# Designing a minibinder against an Azospirillaceae helix-turn-helix protein

The target is a helix-turn-helix domain-containing protein from Azospirillaceae.

Target sequence: MAEQSVALPLSAGWLPILHQMVDSGALARMHPSAAALYIAIKRYADYHTGFVNISNKRLCEAIGVSKPTLMKARDSLIENGIISVVSNTYPTRYVLHERLHYYTAQRKPVAAIEFPYIPCFQPKILDTLRNQPLTLDQIGTTLTIGAVNVQVINVIDAAPVDKGKGR

Starting binder sequence: DNEEKLIIQIIRIKIKIIKLMIEELKESGNGDKELIKMLRKELRSLRKALKDGNYEAFFAVNGAIIKFRFFSDEEAEAEEEAED

Every structure and binding effect described here is a computer prediction, and none has been measured.

Step 1. Carrying I to P at position 65, F to I at position 70 and E to I at position 79, the binder is probably stronger than the starting design. Binder position 65, in a loop, rests against target P116 as before. In the binder's strand, F70 lies on target A111, whereas I70 only grazes V110 and A111. In the fourth helix, I79 keeps the glutamate's contacts with target H101 and P109, and a nonpolar side chain may suit those rings better. The binder also resettles: its A76 reaches target P109 and its E83 hydrogen-bonds to target Q20, while its F68 leaves target A111 and L134. No single change can take the credit, and all three enter the working design.

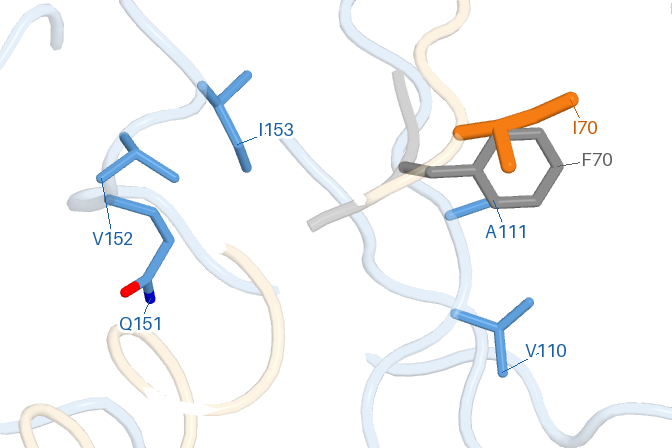
F to I at binder position 70 near target V110, A111 and Q151 to I153, with the old side chain gray, the new one orange and target residues blue. Only one of the repeated predictions is pictured each time, with dashes for its possible hydrogen bonds; the text goes by what most predictions agree on, which may be fewer bonds.

Step 2. Versus the working design, I to K at position 66 is predicted to bind worse. The isoleucine, in the loop just before the strand, sits against target I113. The lysine finds no lasting partner, and the binder docks differently. I read this as a hydrophobic contact that a charged, flexible side chain cannot replace, and I66 stays.

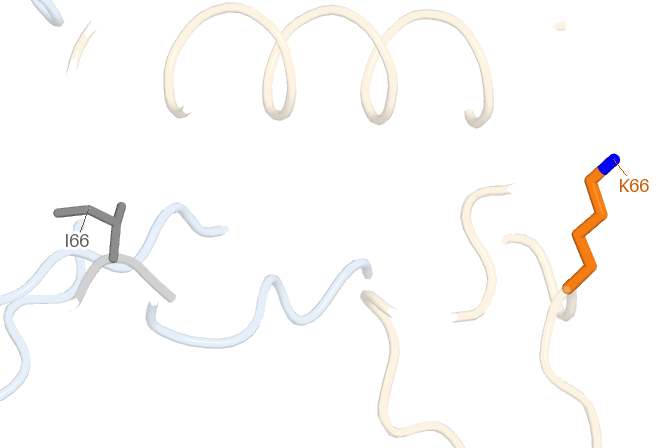
I to K at binder position 66, with the old binder overlaid on the new pose and no target residue near enough to draw.

Step 3. P to I at position 65 with E to T at position 75 is a probable wash. Binder position 65 meets target P116 with either side chain, and position 75, in the fourth helix, stays clear of the target. This suggests that the proline is not the main source of the gain in step 1. Neither change is kept.

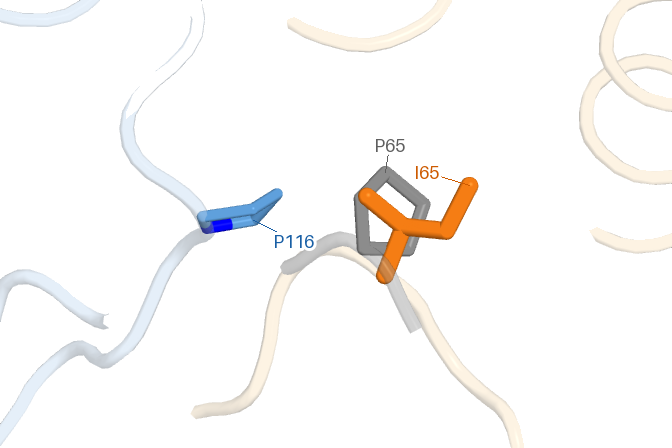
P to I at binder position 65, beside target P116.

Step 4. With Q to F at position 9, the binder is probably much weaker than the working design. Q9, in the first helix, lies against target L134 and T135 and hydrogen-bonds to T135, including its backbone. Phenylalanine touches target Q132, P133 and L134 but cannot make those bonds. The binder moves and picks up contacts elsewhere, though its I13 loses target L134. The amide seems to hold the helix in place in a way that a greasy ring does not, so Q9 remains.

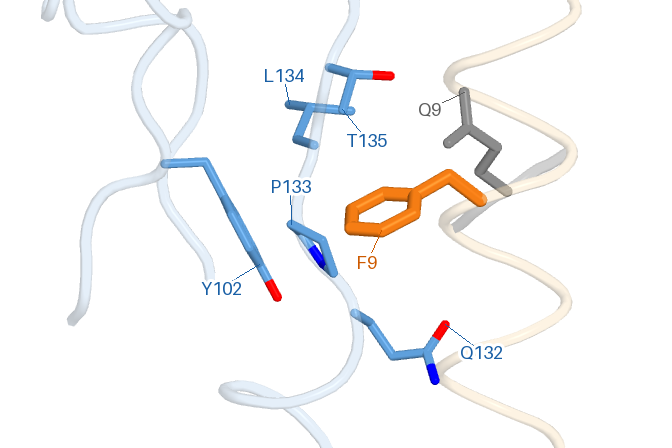
Q to F at binder position 9, with target Y102 and Q132 to T135.

Step 5. Against the working design, L to M at position 20 is expected to bind better. In the first helix, L20 only brushes target T128, while M20 settles against target F121 and K124. The longer, unbranched side chain plausibly reaches an aromatic ring and a lysine stem that leucine misses. Binder F68 loses target Y102, but this lone change still comes out ahead and is carried forward.

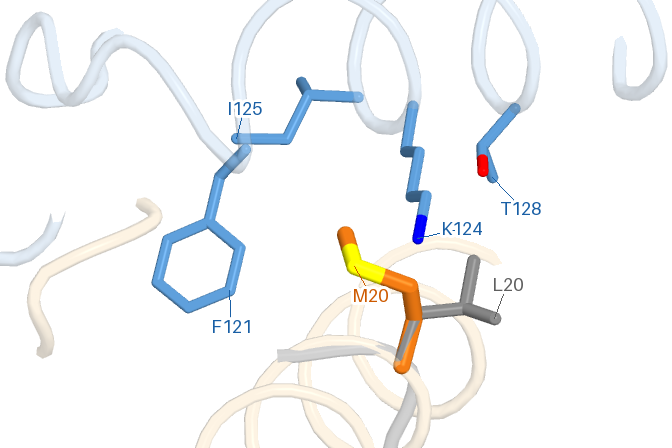
L to M at binder position 20, among target F121, K124, I125 and T128.

Step 6. E to D at position 24 with F to L at position 71 is a probable large impairment. In the first helix, D24 keeps the salt bridge to target K124 and the contact with F121, but no longer lies along the lysine. Just past the strand, F71 spreads over target H101 and P109 to A112, and L71 gives up A112. The binder shifts too, with its I13, K16 and F68 losing target L134, Q132 and I113 respectively, although F68 finds other partners. This step alone cannot divide the blame, and both changes are dropped.

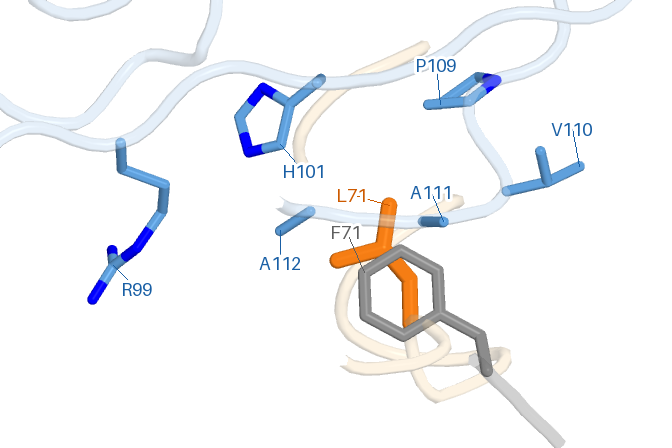
F to L at binder position 71, with target R99, H101 and P109 to A112.

Step 7. Carrying L to I at position 25 and A to E at position 82, the binder is probably stronger than the working design. Position 25, in the first helix, touches target F121 either way. In the fourth helix, A82 hardly reaches target R29, whereas E82 forms a salt bridge with it. That charge pair is the tempting explanation, but it is not tested alone, and other contacts move: binder F68 regains target Y102 while binder M20 loses target F121. Both changes are kept.

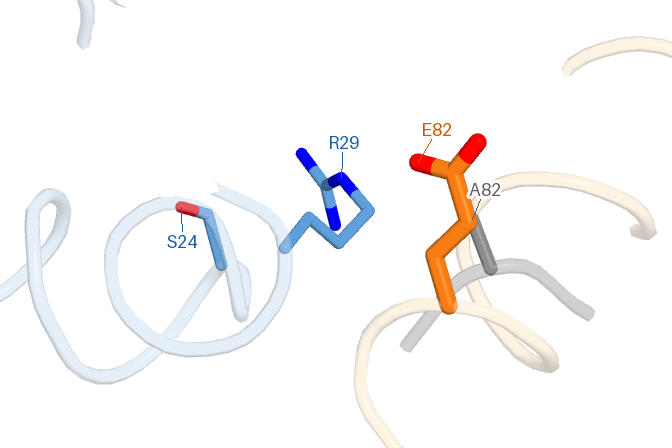
A to E at binder position 82, near target S24 and R29.

Step 8. Compared with the working design, N to Q at position 2 with D to E at position 32 is predicted to bind about equally well. At the start of the first helix, N2 skims target D137 and Q138, while Q2 contacts L136 and D137 and hydrogen-bonds to the D137 backbone. In a binder loop, E32 adds target T49 to the existing F51 contact. These additions bring no clear benefit, perhaps because they lie at the rim, and neither change is retained.

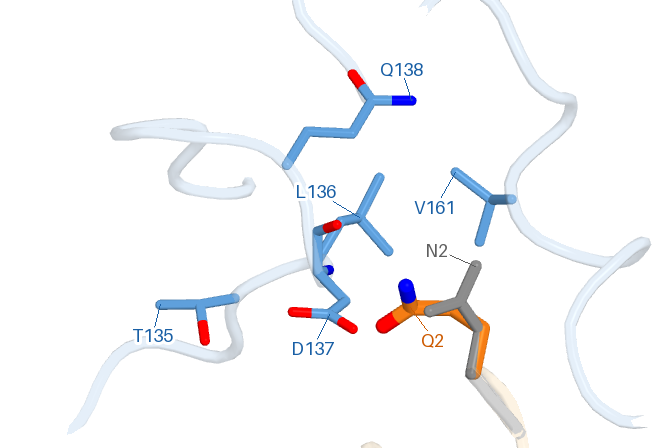
N to Q at binder position 2, with target T135 to Q138 and V161.

Step 9. F to L at position 71, on its own, is a probable large impairment. The leucine keeps the backbone hydrogen bond to target V110 but loses H101 and A112, and binder E83 loses its hydrogen bond to target H101. The broad, flat ring appears to span a surface that leucine cannot cover. This change could by itself account for step 6, and F71 stays.

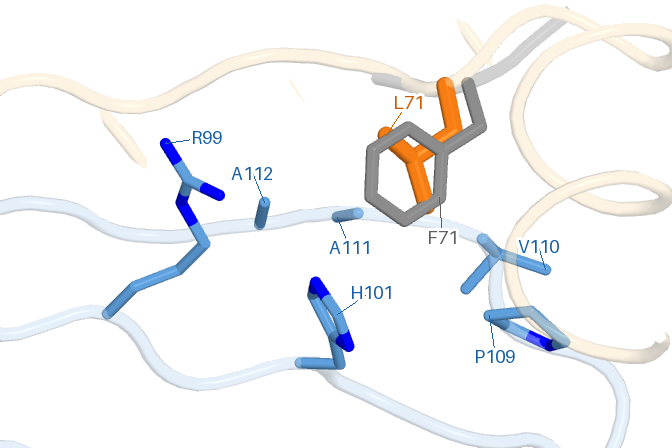
F to L at binder position 71, beside target R99, H101 and P109 to A112.

Step 10. With N to E at position 2 and K to R at position 16, the binder is probably weaker than the working design. E2 touches target L136 and hydrogen-bonds to the D137 backbone, but brings its negative charge close to that aspartate. Further along the first helix, R16 meets target T128 and Q132 just as lysine does. Repulsion is the likelier cause, since neutral Q2 makes a similar bond in step 8 without evident cost, though the arginine is not cleared. Both are discarded.

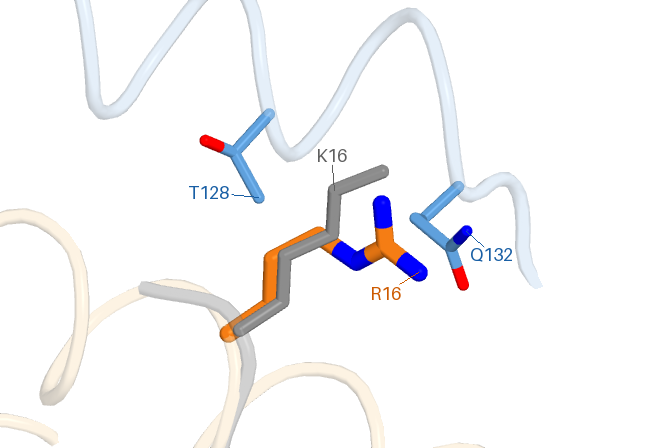
K to R at binder position 16 near target T128 and Q132, with the old binder overlaid on the new pose.

Step 11. Versus the working design, E to D at position 24 with L to A at position 46 is predicted to bind better. D24 again holds target F121 and the K124 salt bridge while giving up its close fit along the lysine. Position 46, in the second helix, is off the interface with either residue. The contacts do not explain the gain, but aspartate is evidently tolerated, which points further to L71 in step 6. Both changes join the working design.

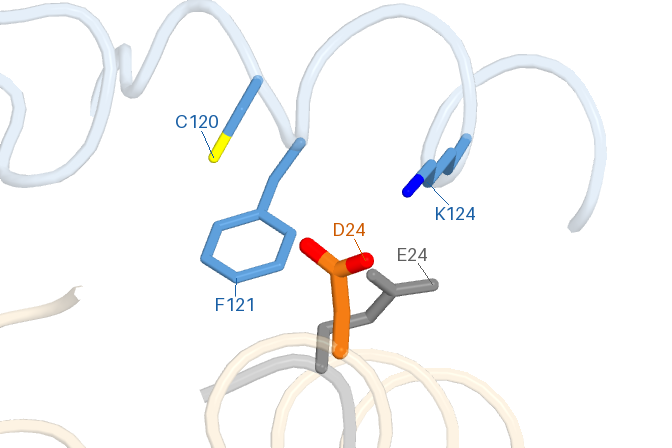
E to D at binder position 24, with target C120, F121 and K124.

Step 12. R to Q at position 12, N to Y at position 30 and A to L at position 76 together make a probable impairment. Binder position 12, in the first helix, has no persistent partner, and loop position 30 touches target H48 either way. A76 fits against target P109, but the larger leucine only grazes it. Nearby, binder D73 loses its salt bridge to target K108, and binder I79 leaves target H101. Leucine may be nudging the fourth helix away, though the changes are not separated. None is kept.

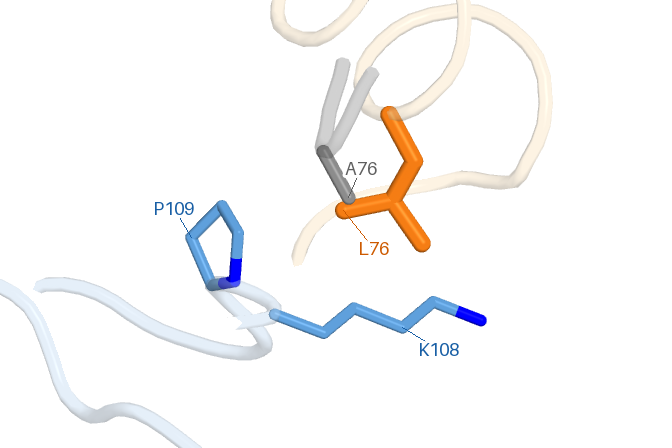
A to L at binder position 76, next to target K108 and P109.

Step 13. Carrying E to V at position 80, the binder is probably no different in strength from the working design. Both side chains contact target P109 from the fourth helix, so charge seems to matter little here. Binder E83 loses its hydrogen bond to target Q20, while binder R69 moves away from the like-charged target R99, and these effects may offset each other. E80 stays.

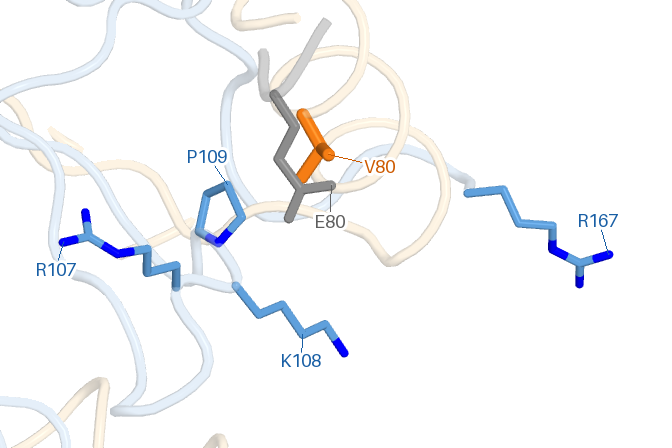
E to V at binder position 80, with target R107, K108, P109 and R167.

Step 14. Relative to the working design, K to M at position 14, N to Y at position 30 and F to L at position 71 are together expected to bind worse. Binder position 14, in the first helix, makes no regular contact, and Y30 simply keeps target H48. L71 once more loses target H101 and A112. Binder D73 also parts from target K108, and binder E83 from target Q20 and S24. Given step 9, the leucine is the main suspect, and all three changes are set aside.

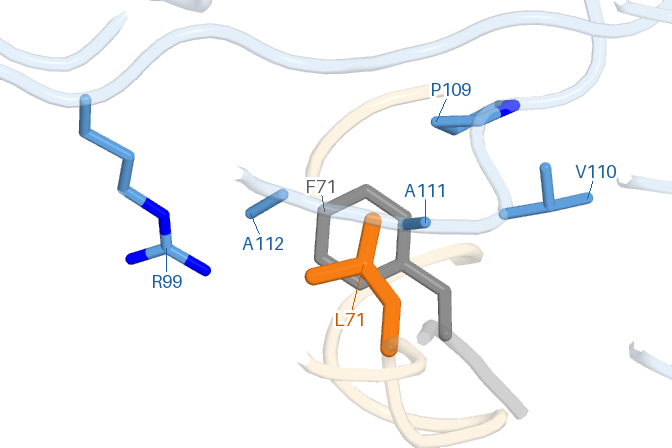
F to L at binder position 71 near target R99 and P109 to A112, with the old binder overlaid on the new pose.

Step 15. E to A at position 3 with S to P at position 72 is a probable impairment. Neither binder position holds the target before or after, so direct contacts offer no explanation. Binder I79 does lose target H101, and binder E83 loses target Q20 and S24. A proline in the loop leading into the fourth helix could misdirect that helix, but this is a guess. Neither change is adopted.

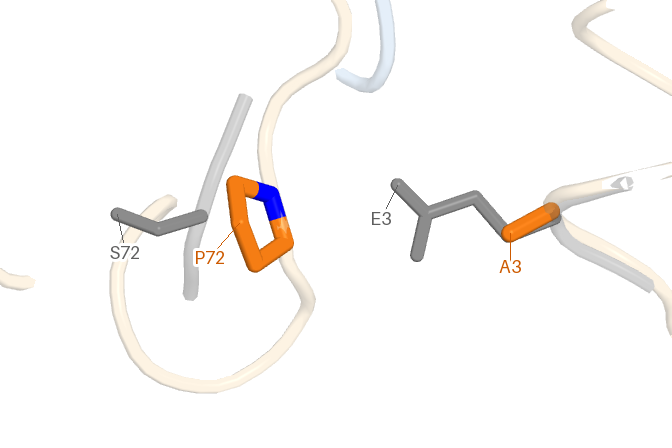
E to A at binder position 3 and S to P at position 72, with no target residue near enough to draw.

The best design overall is the one from step 11, which is predicted to bind far better than the start, with a confidently modelled interface. It carries M20, D24, I25, A46, P65, I70, I79 and E82.

Final binder sequence: DNEEKLIIQIIRIKIKIIKMMIEDIKESGNGDKELIKMLRKELRSARKALKDGNYEAFFAVNGAPIKFRIFSDEEAEAIEEEED

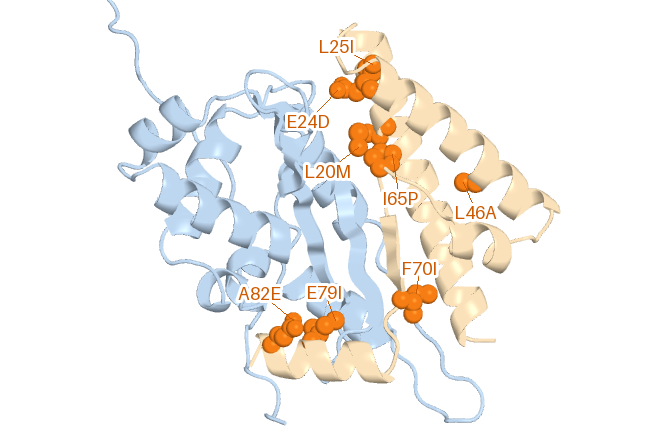
The final complex, with the target pale blue, the binder pale orange and side chains that differ from the start as orange spheres.

The predictions favor a first helix that lays nonpolar side chains along the target: binder L6, I10 and I13 on target L134, I17 on I125 and T128, and M20, M21 and I25 around F121. They also favor a hydrogen-bonding glutamine at binder position 9 for target T135, methionine over leucine at 20, and an acid at 24 facing target K124.

Alongside that helix, the models pair the backbone of binder K67, R69 and F71 with target E114, A112 and V110. They prefer a hydrophobic residue at 66 against target I113 and the phenylalanine ring at 71. In the fourth helix, binder A76 and I79 cover target P109, while D73 pairs with target K108 and E83 hydrogen-bonds to target Q20, H101 and Y103. The bridge from binder E82 to target R29 is less certain, as it does not appear in the final model.

The clearest things to avoid, on these predictions, are phenylalanine at binder position 9, leucine at 71 and lysine at 66. More tentatively, since each comes with other changes, the models disfavor an acid at 2, proline at 72 and extra bulk at 76.